# Side-chain substitutions in a minibinder against a prefoldin beta-like protein

A surface that mixes charged side chains, nonpolar patches and strand backbone poses a chemical problem: a binder must cover the nonpolar parts without depriving nearby polar groups of partners. The site studied here, formed by helices, strands and loops of a prefoldin beta-like protein from *Ceraceosorus*, was of this kind. Every structure was computed, and every effect described rests on a model's assessment of the predicted interface, not on measurement.

Target sequence, possibly one domain of the protein: MSATASTKGASGSTPLSEQQVAQRFQTLRSEMTSIATKISEIEGETEEHRAVIETLKQTAATAPDRKCFRLIGGVLVERKVAEVVPTLEANVASLRQVLEALLQQYKGKEEESQALQKKYQTAQ

Starting binder, 77 residues: MSESESDDRLDEAQIRLAILEALEELGDDPEAQRELADRLKSVKRREGESGAELFARIARIIREVIEARRRRRRRAQ

Co-folded model of the target and the binder:
């Protein structure tokens, strides 16, 4: 039974700062990927709202009392198209605020990644 | 644009709105969102079906998915 050689690899003689830098770089990349995915989702949701709003605003301009429906909890609720548009525009504004926050988070991590890359001097 | 084309655009917008509102209600629930997508992928406008009739079918599917999700959550408590 010869187990001593395999357990010696558990002692940490690797430089901690280099290993810590490499780990941070991988974490930043993972976090940036996750944020980018969420940004794409928010952008898509925002565009779908804008497309619907554009059509409803055209109707509201010529027939503001025209009926349309909202789906609230699985129930059709009759509304005038002129009443629906402001609600949807508020939704878009909220989505844009979330998007702005995500973009700021992404930019901060991107800047940290670039600074780390310069310090690490990786060949790219 | 003719009045018929304007009605078709409104019907399409109402359908898109209903789907958007359903996704918002389902939140970040991948199982419920997958169920909705599966149910909707076979829904096509039937020959002679009005936009309002199509909307009603889609709204019913959405309601059923939301209710099924609520039943699953009650059982998990």
């Amino acid at each position: 039974m010869s187990a001593t050689a395999s357990t010696k690899g558990a002692s940490g003689s690797t430089p901690l700062s280099e290993q810590q830098v490499a780990q941070r770089f991988q974490t930043l990349r993972s976090e940036m990927t996750s944020i980018a995915t969420k940004i794409s989702e928010i952008e898509g949701e925002t565009e779908e709202h804008r497309a619907v709003i554009e059509t409803l605003k055209q109707t509201a301009a010529t027939a503001p009392d025209r009926k349309c429906f909202r789906l609230i909890g699985g129930v059709l609720v009759e509304r005038k198209v002129a009443e629906v548009v402001p609600t949807l525009e508020a939704n878009v504004a909220s989505l844009r605020q979330v998007l702005e926050a995500l973009l700021q988070q992404y930019k901060g991590k991107e800047e940290e990644s670039q600074a780390l890359q310069k310090k690490y001097q990786t060949a790219q | 644009m003719s009045e018929s084309e304007s009605d078709d655009r409104l019907d399409e917008a109402q359908i898109r709105l209903a789907i958007l509102e359903a996704l918002e209600e389902l939140g970040d629930d991948p199982e419920a969102q997958r169920e909705l997508a599966d149910r909707l992928k076979s829904v096509k406008r039937r020959e002679g079906e009005s936009g309002a009739e199509l909307f009603a079918r889609i709204a019913r599917i959405i309601r059923e998915v939301i209710e099924a999700r609520r039943r699953r959550r009650r059982r998990a408590q």

The starting binder laid helix 1 across the target's helices and strands, while helix 3 met target F69, L71, G74 and L76. In each round, substitutions were made in the binder and compared with the baseline, the best design up to that point.

## Round 1: L10E+L20F

L10E+L20F ranked far lower than the starting design. In helix 1, binder L10 had rested against target R66, and binder L20 against target E48 and H49. The variant could not be placed with confidence, so its contacts were unknown. Either a new charge or a bulky ring might have disturbed the fit.

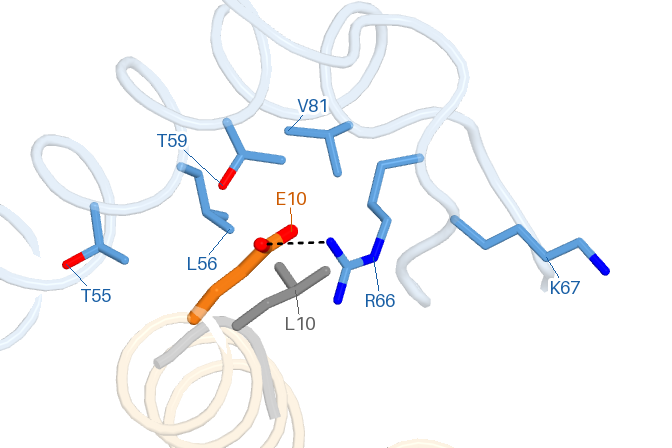
Binder L10E near target T55, T59 and R66, with the old side chain gray, the new one orange and target residues blue. These views use one predicted model apiece and draw its polar contacts as dashes; the text follows the consensus of the predictions, so the two can differ.

## Round 2: R9L+A59N

The calculation disfavored R9L+A59N. Binder R9 had formed a hydrogen bond to target Q58, whereas leucine only grazed target T55. In helix 3, binder N59 kept alanine's packing on target L76 and added a hydrogen bond to its backbone, and binder E25 gained one to the backbone of target G74. These additions did not yield a better design, and the cost could not be assigned to either substitution.

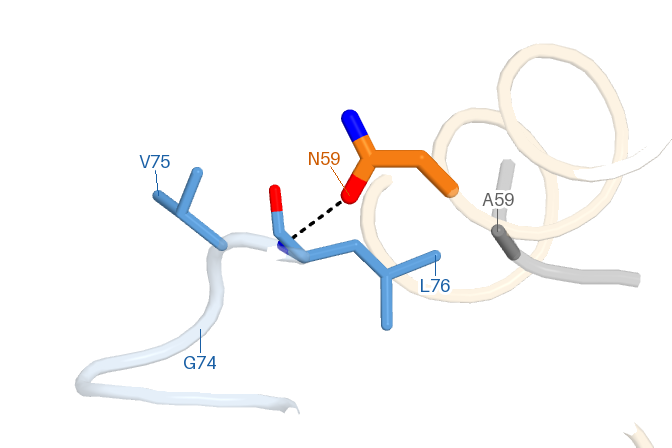
Binder A59N beside target G74, V75 and L76.

## Round 3: Q14I+L20K

Q14I+L20K was predicted to bind much worse. Binder I14 still touched target C68 but, lacking glutamine's amide, lost the hydrogen bond to the backbone of target F69. Binder K20 left target H49 for E45 and formed a salt bridge with E48. Binder D11 gained a salt bridge with target R66, while binder E21 lost its packing on target R70 and its backbone hydrogen bond to target L71. New charge pairs apparently could not replace the lost packing and strand bonds.

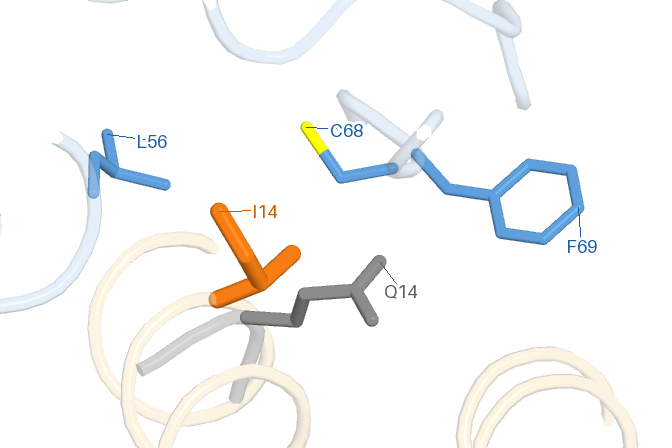
Binder Q14I beside target L56, C68 and F69.

## Round 4: L20R

On its own, L20R came out far behind in the prediction. Arginine lay against target E45, giving up leucine's contacts with target E48 and H49, and binder E21 again lost its packing on target R70. Despite the nearby acids, this position seemed to need a compact nonpolar side chain, a reading consistent with the lysine and phenylalanine variants.

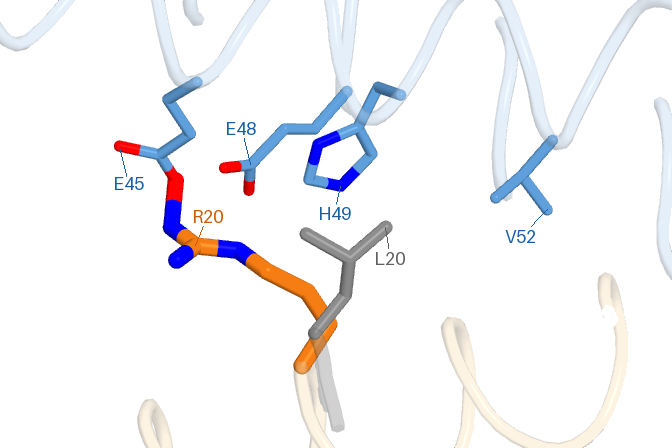
Binder L20R among target E45, E48, H49 and V52.

## Round 5: E25D

E25D left the ranking essentially unchanged. Binder E25, in helix 1, had packed against G73 in a target loop, which the shorter aspartate only brushed. That contact appeared to contribute little, and the baseline was retained.

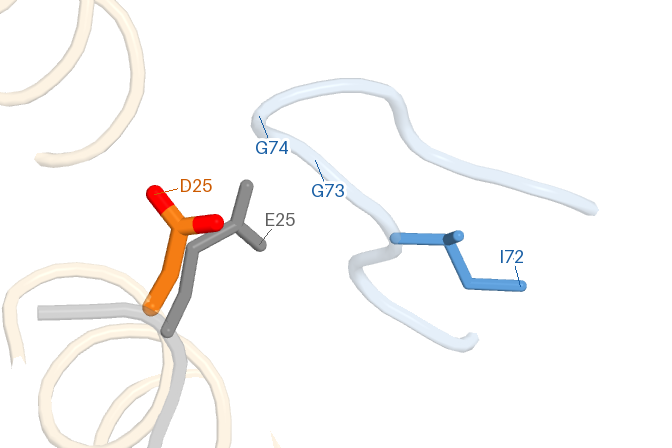
Binder E25D beside target I72, G73 and G74.

## Round 6: D7N+E25D

The calculation was likewise indifferent to D7N+E25D. The salt bridge from binder D7 to target R66 became a hydrogen bond from asparagine, and binder D25 lightly touched target G73 and G74. Since E25D alone had been neutral, a polar partner for target R66 seemed sufficient, even without a charge. Neither substitution was kept.

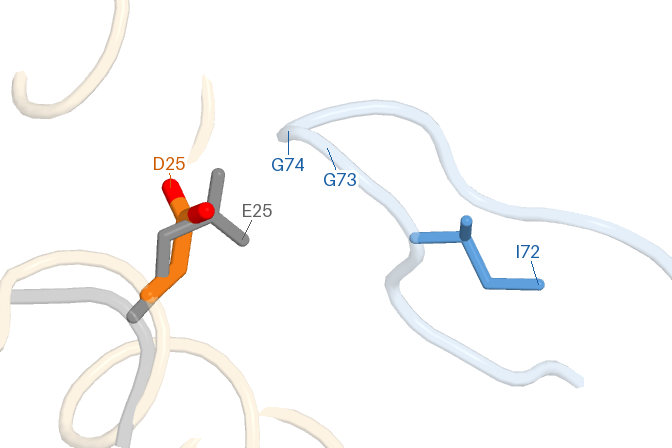
Binder E25D, in the double variant, near target I72, G73 and G74.

## Round 7: E21Q+E24D

E21Q+E24D was computed to be unfavorable. Binder E21 had both formed a salt bridge with target R70 and accepted a hydrogen bond from the backbone of target L71. Glutamine packed on L71 and hydrogen-bonded to R70, but made neither original bond. Binder position 24 had no persistent target contact before or after, making the change at 21 the likelier cause.

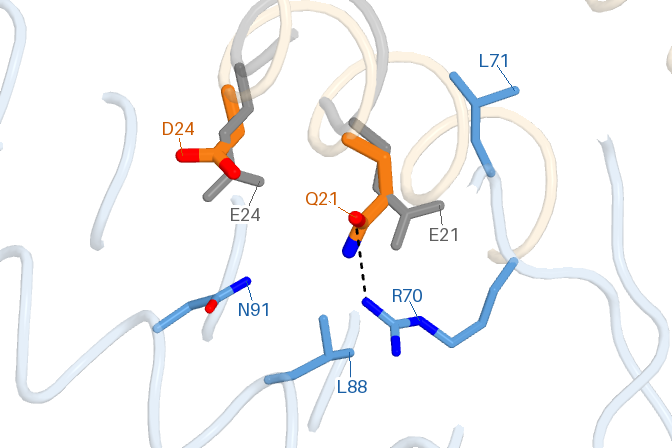
Binder E21Q+E24D with target R70, L71, L88 and N91.

## Round 8: R63L

R63L ranked higher and became the baseline. In helix 3, binder R63 had only skimmed target G74; leucine made light contact with target L71, G74 and L76. Meanwhile, binder F55 lost its packing on target L76, and binder I62 its packing on target L71. The contacts alone did not explain the gain, although leucine plausibly suited this nonpolar patch better than a charged group that is costly to strip of water.

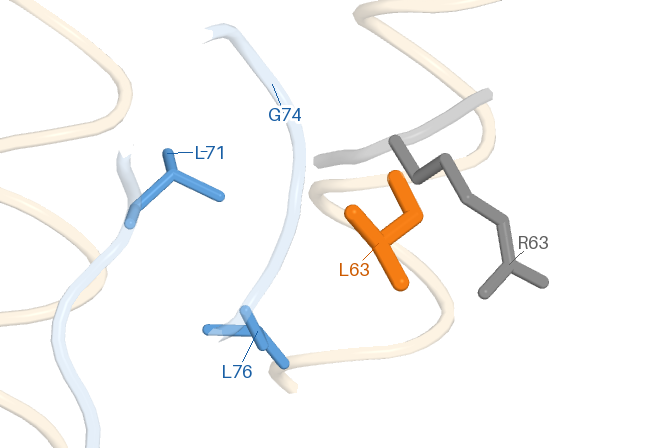
Binder R63L facing target L71, G74 and L76.

## Round 9: R9W+E21F

R9W+E21F was strongly disfavored by the calculation, which found no reliable binding arrangement. The aromatic rings replaced the binder side chains that had bonded to target Q58, R70 and the L71 backbone. Phenylalanine could supply neither polar interaction of binder E21, though the tryptophan may also have contributed.

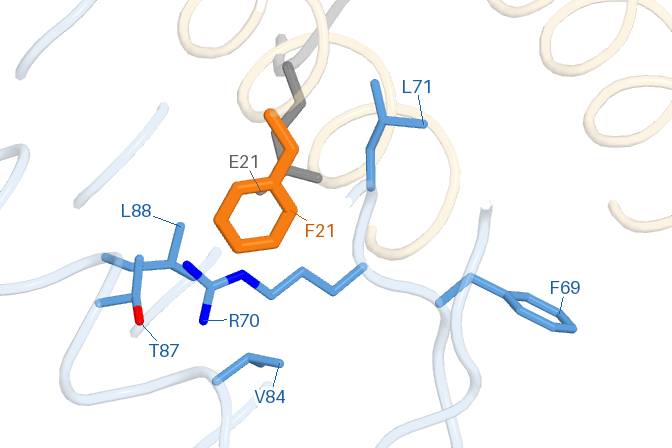
Binder E21F near target F69, R70, L71 and L88.

## Round 10: R9H+D28E

R9H+D28E ranked about level with the baseline and was not kept. Binder H9 lost the hydrogen bond to target Q58 and only just reached target T55. Binder position 28, in a loop, had no lasting target contact with either acid. The bond to Q58 thus seemed dispensable, and its loss was unlikely by itself to explain round 2.

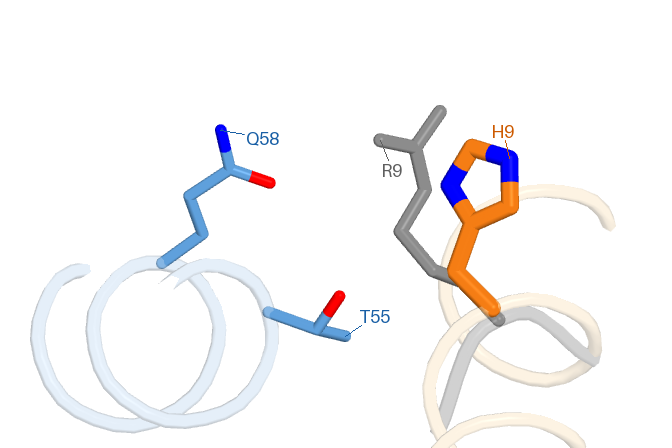
Binder R9H beside target T55 and Q58.

## Round 11: E24K+I66D

The prediction put E24K+I66D behind the baseline. There, binder E24 hydrogen-bonded to target H49 but sat near the like charge of target E45. Lysine removed both the repulsion and the bond, merely grazing target E45 and N91. In helix 3, binder D66 abandoned isoleucine's packing on target L71 and G74, although binder F55 and I62 recovered their contacts with target L76 and L71, respectively. Losing nonpolar cover at binder position 66 was a plausible cause, but was not isolated.

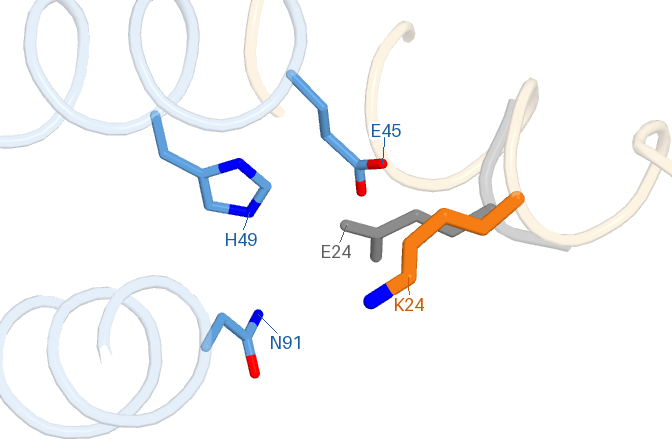
Binder E24K near target E45, H49 and N91.

## Round 12: D11W+E21D

D11W+E21D was predicted to bind better, and both substitutions were carried forward. Binder D11, in helix 1, had made no stable target contact, whereas tryptophan packed against target F69. Binder D21 no longer packed on target R70 but preserved the salt bridge, along with the packing and backbone hydrogen bond at target L71. Further packing appeared between binder L17 and target R70, binder E25 and target L71, and binder F55 and target L76. The aromatic contact, the shorter acid or both could have produced the gain.

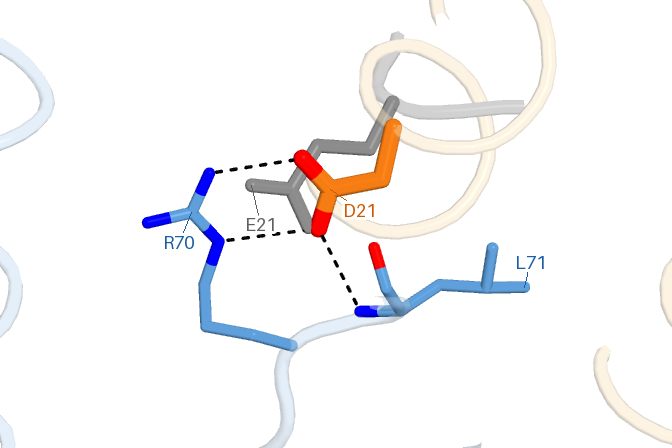
Binder E21D beside target R70 and L71.

## Round 13: D21Q

D21Q alone was computed to be highly unfavorable. Glutamine packed on target R70 and L71 and kept the backbone hydrogen bond, but the salt bridge disappeared, as did the packing of binder L17 on target R70 and binder E25 on target L71. Together with round 7, this suggested that binder position 21 needed a carboxylate, for which an amide was a poor replacement.

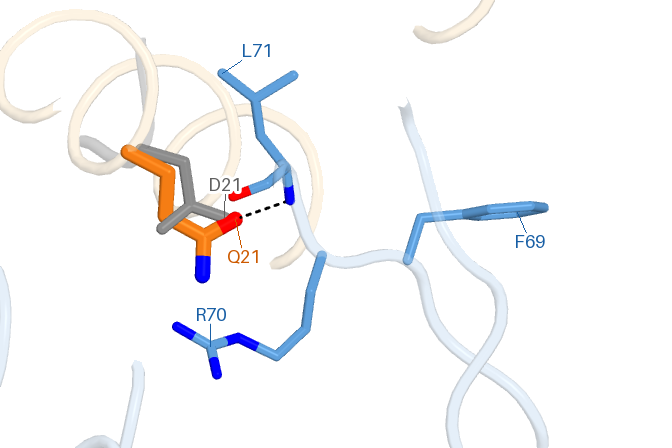
Binder D21Q with target F69, R70 and L71.

## Round 14: E25R+F55L

E25R+F55L ranked lower. Binder R25 stayed on target G73 but lost contact with target L71. Binder L55, in helix 3, touched target F69 and L76 as phenylalanine had. Binder A59 gained packing on target L76, while binder I66 lost it on target L71. Thinner cover of L71, the charge reversal or the missing ring might each have been responsible.

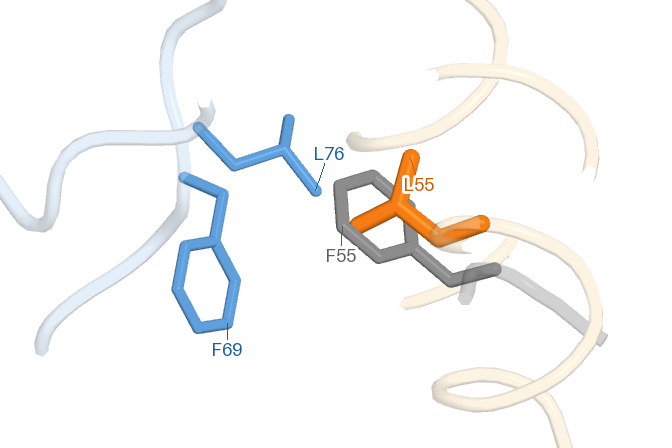
Binder F55L against target F69 and L76.

## Round 15: D7E+I62L

The calculation favored D7E+I62L, which became the baseline. Binder E7 maintained the salt bridge with target R66 through a longer side chain. Binder L62 packed on target L71, which isoleucine had scarcely reached, while binder E25 lost its own contact there. Leucine's different branching may have fitted the patch better, although the two substitutions were not tested separately.

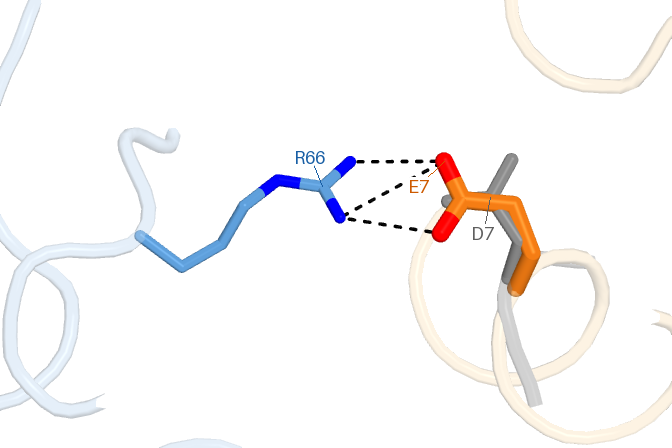
Binder D7E beside target R66.

## Round 16: F55L+I66V

F55L+I66V came out far behind in the prediction. Binder L55 again retained contact with target F69 and L76, but the shorter V66 no longer held target L71. Binder L63 also lost its packing on that leucine, and the binder's own R70 lost a hydrogen bond to the backbone of target G73. Helix 3 appeared to sit less snugly with both side chains reduced, though their separate effects were unresolved.

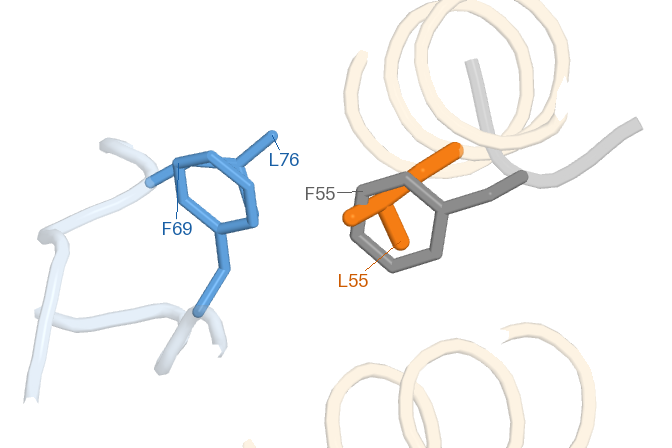
Binder F55L, in the variant also carrying I66V, near target F69 and L76.

## Round 17: L10R+D21M

L10R+D21M was predicted to bind far worse, and its placement on the target was uncertain. Binder L10 had packed on target T59 and R66, so arginine there risked charge repulsion. Methionine at binder position 21 removed the carboxylate that had engaged target R70 and the L71 backbone. Either change could have sufficed.

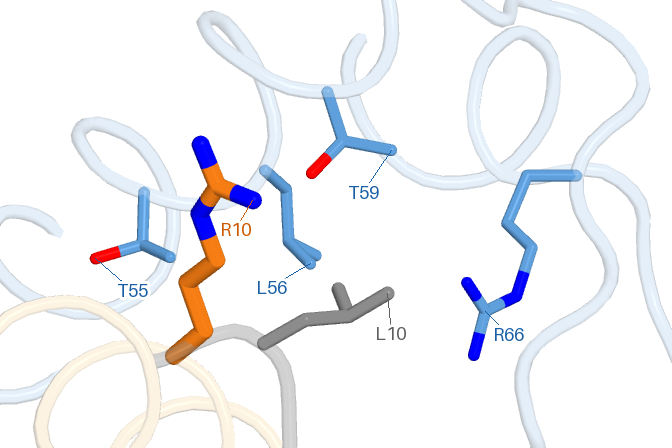
Binder L10R, laid onto the earlier design's pose, near target T55, L56, T59 and R66.

## The resulting design

The best design came from round 15 and carried D7E+D11W+E21D+I62L+R63L. It ranked far higher than the starting binder, and its interface was predicted with confidence.

Final sequence: MSESESEDRLWEAQIRLAILDALEELGDDPEAQRELADRLKSVKRREGESGAELFARIARILLEVIEARRRRRRRAQ

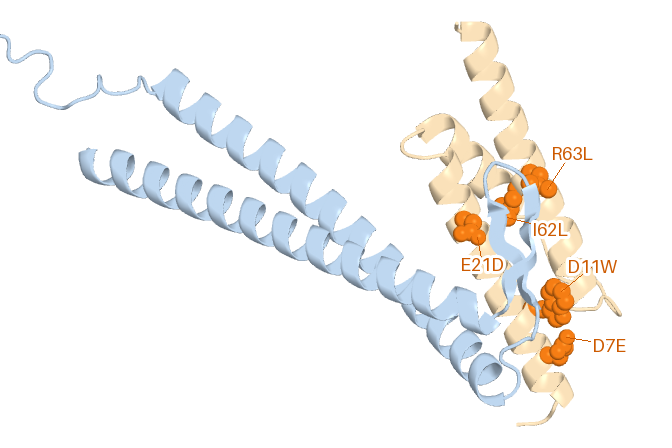
The final complex, with the target pale blue, the binder pale orange and side chains that differ from the start as orange spheres.

## What the predictions favored for this target

On helix 1, the predictions favored an acid at binder position 21, engaging target R70 and the L71 backbone, and leucine at 20, against target E48 and H49. Single substitutions supported both preferences. Binder L10 against target T59 and R66, Q14 bonded to the target F69 backbone, and W11 against that residue's ring were supported only by paired changes. Binder A13, R16 and L17 also contacted the target but were never varied.

On helix 3, the predictions favored nonpolar cover for target F69, L71 and L76, supplied by binder F55, L62, L63 and I66; only the benefit of L63 was isolated. The periphery was more tolerant, accepting an acid or amide at binder position 7, arginine or histidine at 9, and either acid at 25.

The changes to avoid, by these calculations, were a long basic side chain at binder position 20 and removal of the charge at 21. Less certainly, they included charging position 10, losing the amide at 14 and shrinking the nonpolar side chains at 55 and 66.